Target, a DUF3846 domain-containing protein from Anaerotruncus colihominis: MKMRILKVEPGQAPYVKDIPNTLESIQEEVGGGFFEQLYVGNGIILCCNDEGKLNGMEPNRRFDNDIIFGPFFLVGDSGFGDFISLTDKQLARGMEAFVALGQSTGN

Starting nanobody, numbered sequentially rather than by an antibody scheme: DVQLQASGGGSVQAGGSLRLSCVASQNLPSDMILGWYRQVPGSQRERVALIQLEKTKYAGSVEGRFTISRDNAKNSIYLQMNNLKPEDSAVYYCRAYDVRNYWGQGTQVTVSS

The site combines helical target residues L23, I26 and Q27, strand residues F35 and Q37, and loop residues N21, F34, D50, E51 and F80 to F83. The binder meets it with I33 of CDR1, framework residue R47, part of CDR2 and much of CDR3. All structures and effects are computed, not measured, with each effect coming from a comparison of how predicted interfaces score.

The first step, Y97F in CDR3, gives a predicted gain. The binder's tyrosine rests against target F35 and hydrogen bonds to its backbone. Phenylalanine keeps the ring contact but lacks the hydroxyl, and binder R95 also loses its salt bridge to target E36. These losses do not explain the gain, although a purely nonpolar ring may suit this hydrophobic spot. Y97F is carried forward.

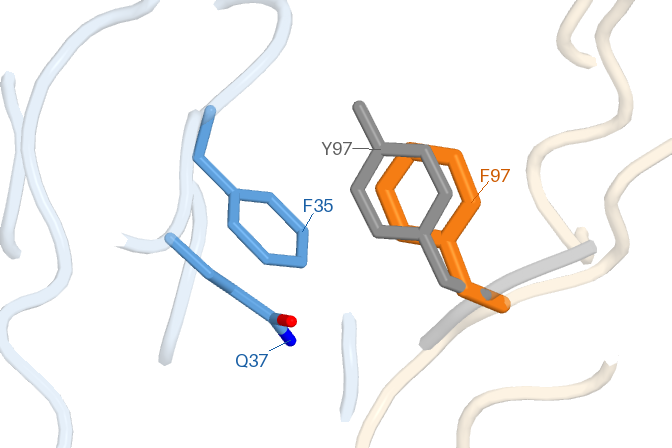
Y97F beside target F35 and Q37, with the old side chain in gray, the new one in orange and target residues in blue. Each close-up shows one of several predicted models, with close polar atoms joined by dashes; some don't hold up in repeat predictions, and the text doesn't count them.

For Q52D in CDR2, the predicted effect is strongly negative. Glutamine hydrogen bonds to target Q27 and lies against F34, whereas the aspartate variant cannot be placed reliably on the target. A shorter, charged side chain may fail to reach Q27 and be costly to bury beside an aromatic ring.

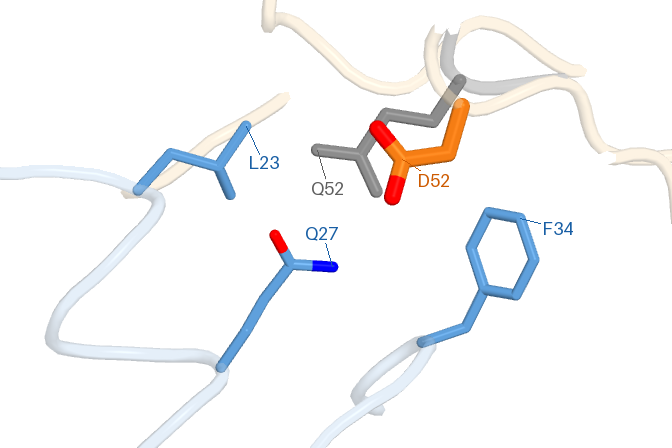
Q52D laid onto the earlier design's pose, with target L23, Q27 and F34.

With D98N in CDR3, the nanobody is expected to be a weaker binder. Both side chains contact target L23, but the neighbors change: binder V99 loses its backbone hydrogen bond to target F83, and binder R100 no longer lies against D82. The cost may therefore come from a shift in the loop.

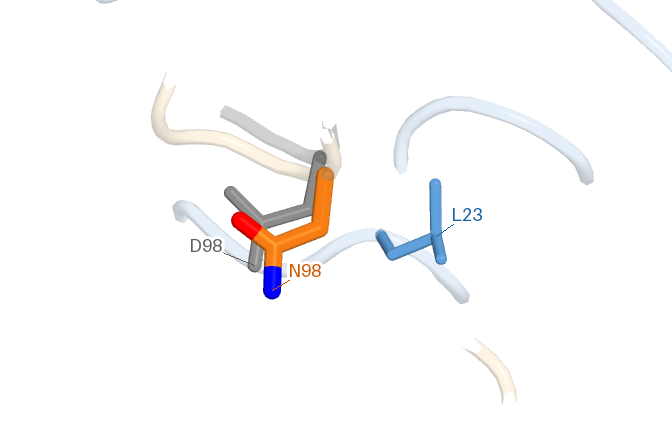
D98N next to target L23.

R100G, also in CDR3, produces a large predicted loss. Arginine lies against target D82, a good match in charge, and the glycine variant has no dependable pose. The replacement removes that side chain and makes the backbone more flexible, and either could contribute.

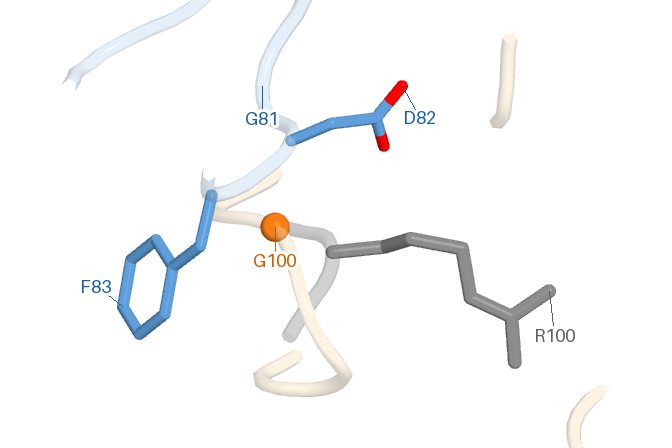
R100G with target G81, D82 and F83.

F97I is inferior by the score to the best design so far. Where phenylalanine sits against target F35, isoleucine only grazes L23, F35 and Q37. Binder N101 gains hydrogen bonds to target Q37 and the G81 backbone, but binder R95 loses its bond to Q37, and D98 and V99 lose contact with target L23 and I26, respectively. Hydrophobicity alone seems insufficient here, perhaps because a branched side chain fills the space less well than a flat ring.

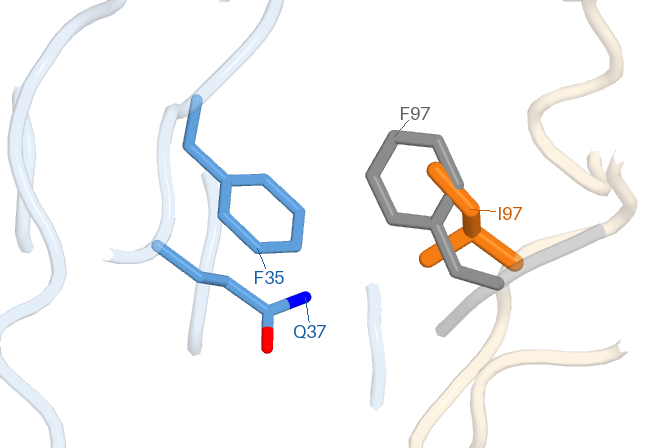
F97I beside target F35 and Q37.

The predicted effect of N101I in CDR3 is strongly negative. In the best design so far, asparagine sits against target G81 and its backbone hydrogen bonds to D82. With isoleucine, the binding mode becomes uncertain. A nonpolar side chain that branches close to the backbone may fit poorly against this target loop.

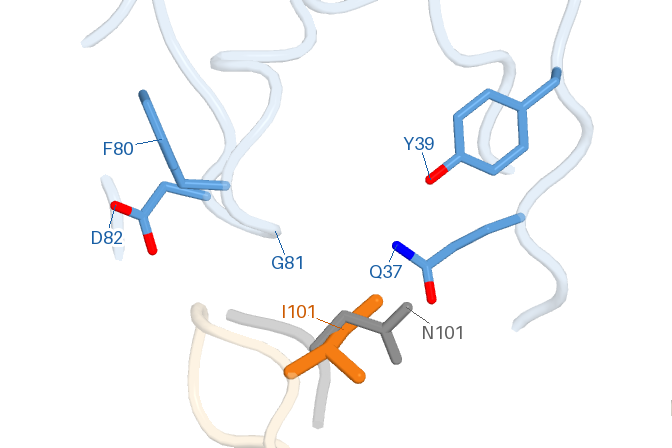
N101I among target Q37, Y39, F80, G81 and D82.

F97G is expected to make a much weaker binder. Glycine removes the ring that contacts target F35, and no convincing complex is predicted. The likely cause is an unfilled hydrophobic space, possibly compounded by a looser CDR3.

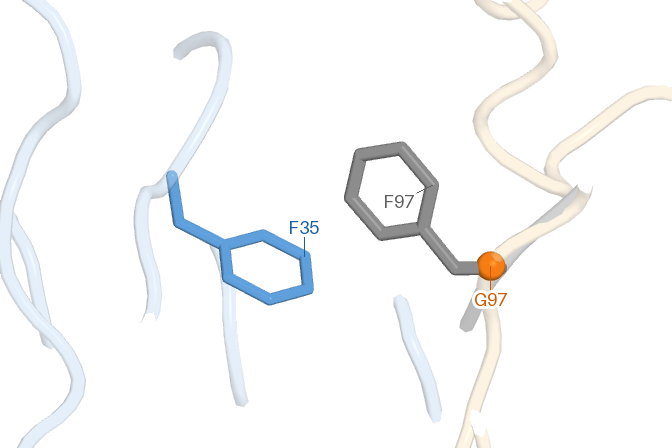
F97G laid onto the earlier design's pose, with target F35.

A large predicted loss follows N101H. The variant has no reliable pose in which to trace the asparagine's contacts with target G81 and D82. Histidine can form hydrogen bonds, so together with the isoleucine result this suggests that size and shape matter here, beyond polarity.

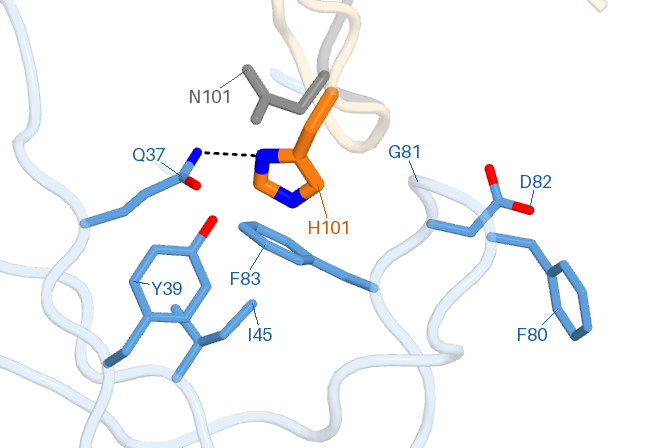
N101H with target Q37, Y39, I45 and F80 to F83.

D98M is far inferior by the score. Aspartate contacts target L23, so methionine might seem a natural partner, yet its complex is too uncertain to interpret. The contacts do not explain this, though a short polar residue may help shape the CDR3 turn.

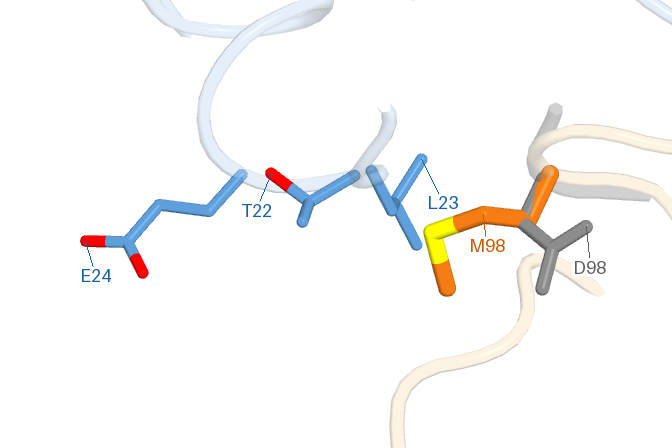
D98M laid onto the earlier design's pose, near target T22, L23 and E24.

Replacement K57H in CDR2 has a strongly negative predicted effect. Lysine lies along target F34 and E51 and forms salt bridges with D50 and E51, while the histidine variant is not placed with confidence. Shorter and mostly uncharged at neutral pH, histidine probably cannot serve this acidic pair.

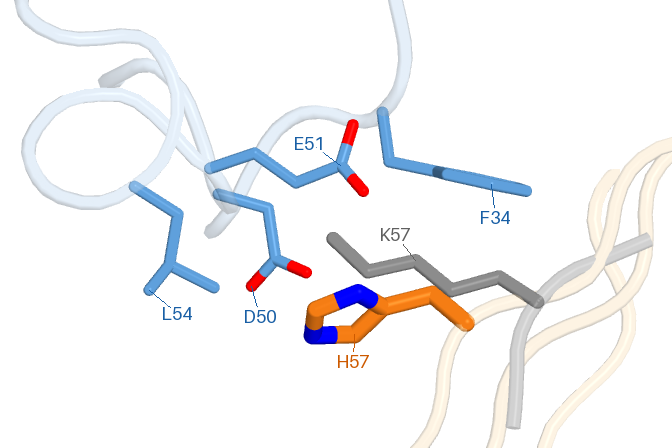
K57H facing target F34, D50, E51 and L54.

With I33T in CDR1, a much weaker binder is expected. Isoleucine nestles against target L23, F34 and F35, and threonine leaves the pose unresolved. It retains the branching but is smaller and brings a hydroxyl to a nonpolar cluster, which likely accounts for the loss.

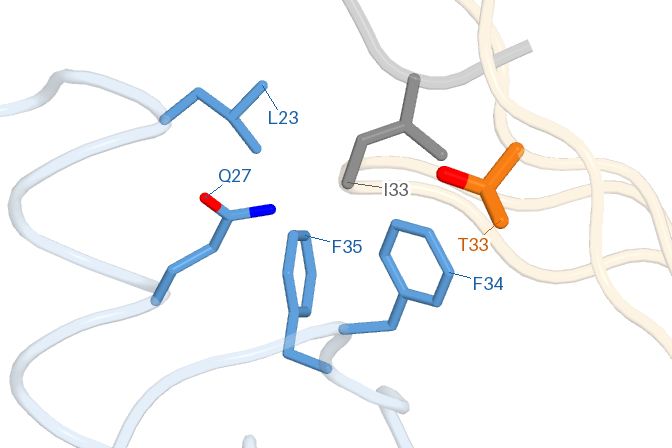
I33T with target L23, Q27, F34 and F35.

F97S brings a large predicted loss. The ring against target F35 gives way to a small polar group, and no trustworthy pose results. Across the residues tried at position 97, the aromatic ones fare best, isoleucine is intermediate, and glycine and serine fare worst, consistent with a need for a broad nonpolar surface.

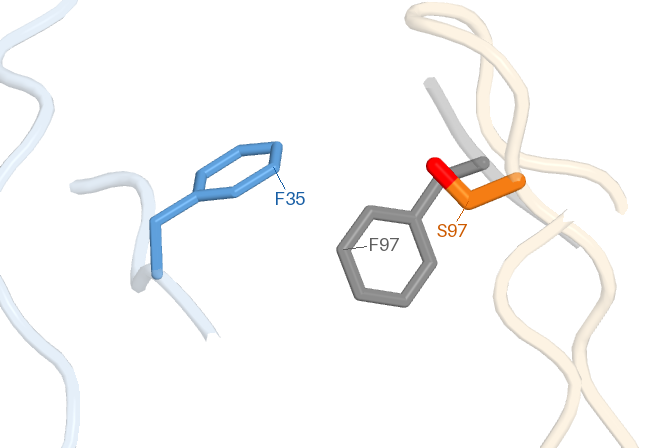
F97S beside target F35.

For Q52S, the predicted effect is strongly negative. The variant lacks a credible pose, so no substitute is evident for the glutamine's hydrogen bond to target Q27 or its contact with F34. Serine is neutral, so the charge of aspartate cannot explain both results, and insufficient reach is a plausible common cause.

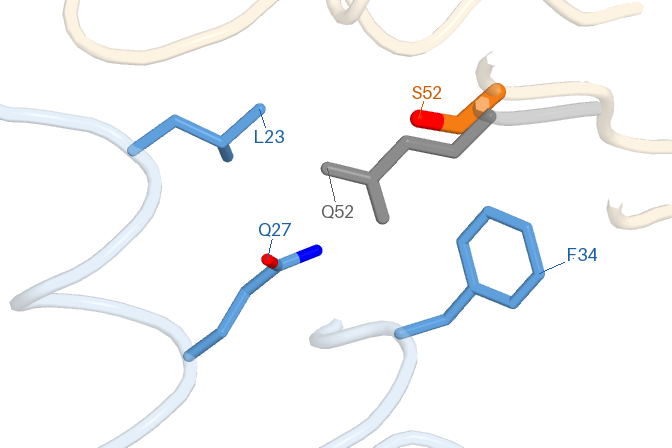
Q52S with target L23, Q27 and F34.

V99S in CDR3 yields a large predicted gain. Valine lies against target N21, T22 and I26. Serine trades that packing for a hydrogen bond to N21 and retains the backbone pairing with F83. Nearby, binder F97 now also contacts target L23 and F83, and binder N101 gains a hydrogen bond to the F80 backbone, while binder D98 draws back from L23. The smaller, polar residue appears to satisfy N21 and let the loop seat its aromatic ring more fully. V99S is carried forward alongside Y97F.

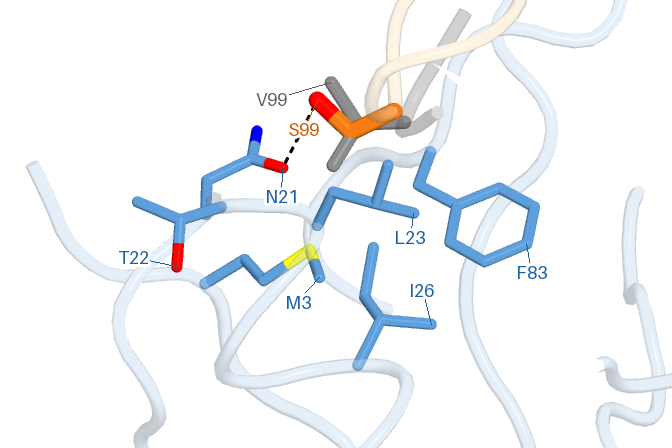
V99S among target M3, N21, T22, L23, I26 and F83.

Repeated with S99 present, D98N leaves the score essentially unchanged. Both aspartate and asparagine now only brush target L23. The earlier penalty thus seems to depend on the surrounding loop, and the charge appears dispensable in this setting. The best design so far keeps D98.

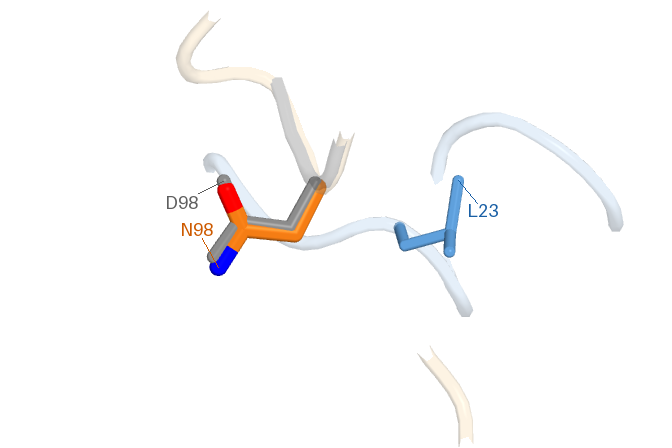
D98N in the S99 background, next to target L23.

Q52D in the same background is expected to give a much weaker binder. Glutamine still bonds to target Q27 and rests on F34, and aspartate again leaves no reliable pose. The change in CDR3 does not appear to relax the demands on this CDR2 position.

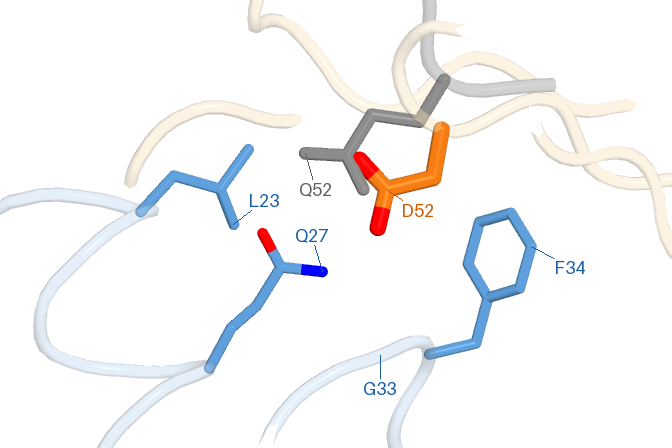
Q52D in the S99 background, laid onto the earlier design's pose, with target L23, Q27, G33 and F34.

The best design overall is Y97F+V99S. It is expected to be a much stronger binder than the starting nanobody, although confidence in its modelled interface is only moderate.

Final sequence: DVQLQASGGGSVQAGGSLRLSCVASQNLPSDMILGWYRQVPGSQRERVALIQLEKTKYAGSVEGRFTISRDNAKNSIYLQMNNLKPEDSAVYYCRAFDSRNYWGQGTQVTVSS

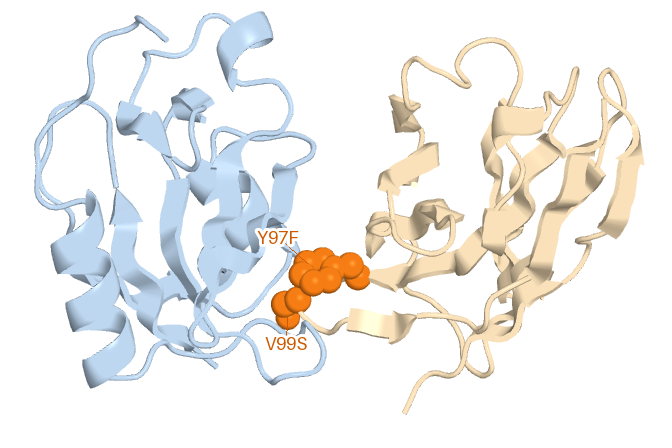
The final complex, with the target in pale blue, the binder in pale orange and the side chains that differ from the start as orange spheres.

The predictions favor a binder that covers the target's hydrophobic patch of L23, F34, F35 and F83, using a bulky aliphatic residue at binder position 33 and an aromatic ring, preferably phenylalanine, at 97. Around this core they favor polar side chains of suitable length: serine at 99 for target N21, glutamine at 52 for Q27, and asparagine at 101 against the F80 to D82 loop. The target's acidic residues are best met by long, positive side chains, with binder K57 pairing with D50 and E51, and R100 with D82. Binder R47 and R95 also bond to target D50 and Q37, respectively, but are not varied here. Position 98 accepts aspartate or, alongside S99, asparagine. The predictions disfavor small or polar replacements at 33 and 97, shorter side chains at 52, loss of the basic residues at 57 and 100, methionine at 98, and isoleucine or histidine at 101.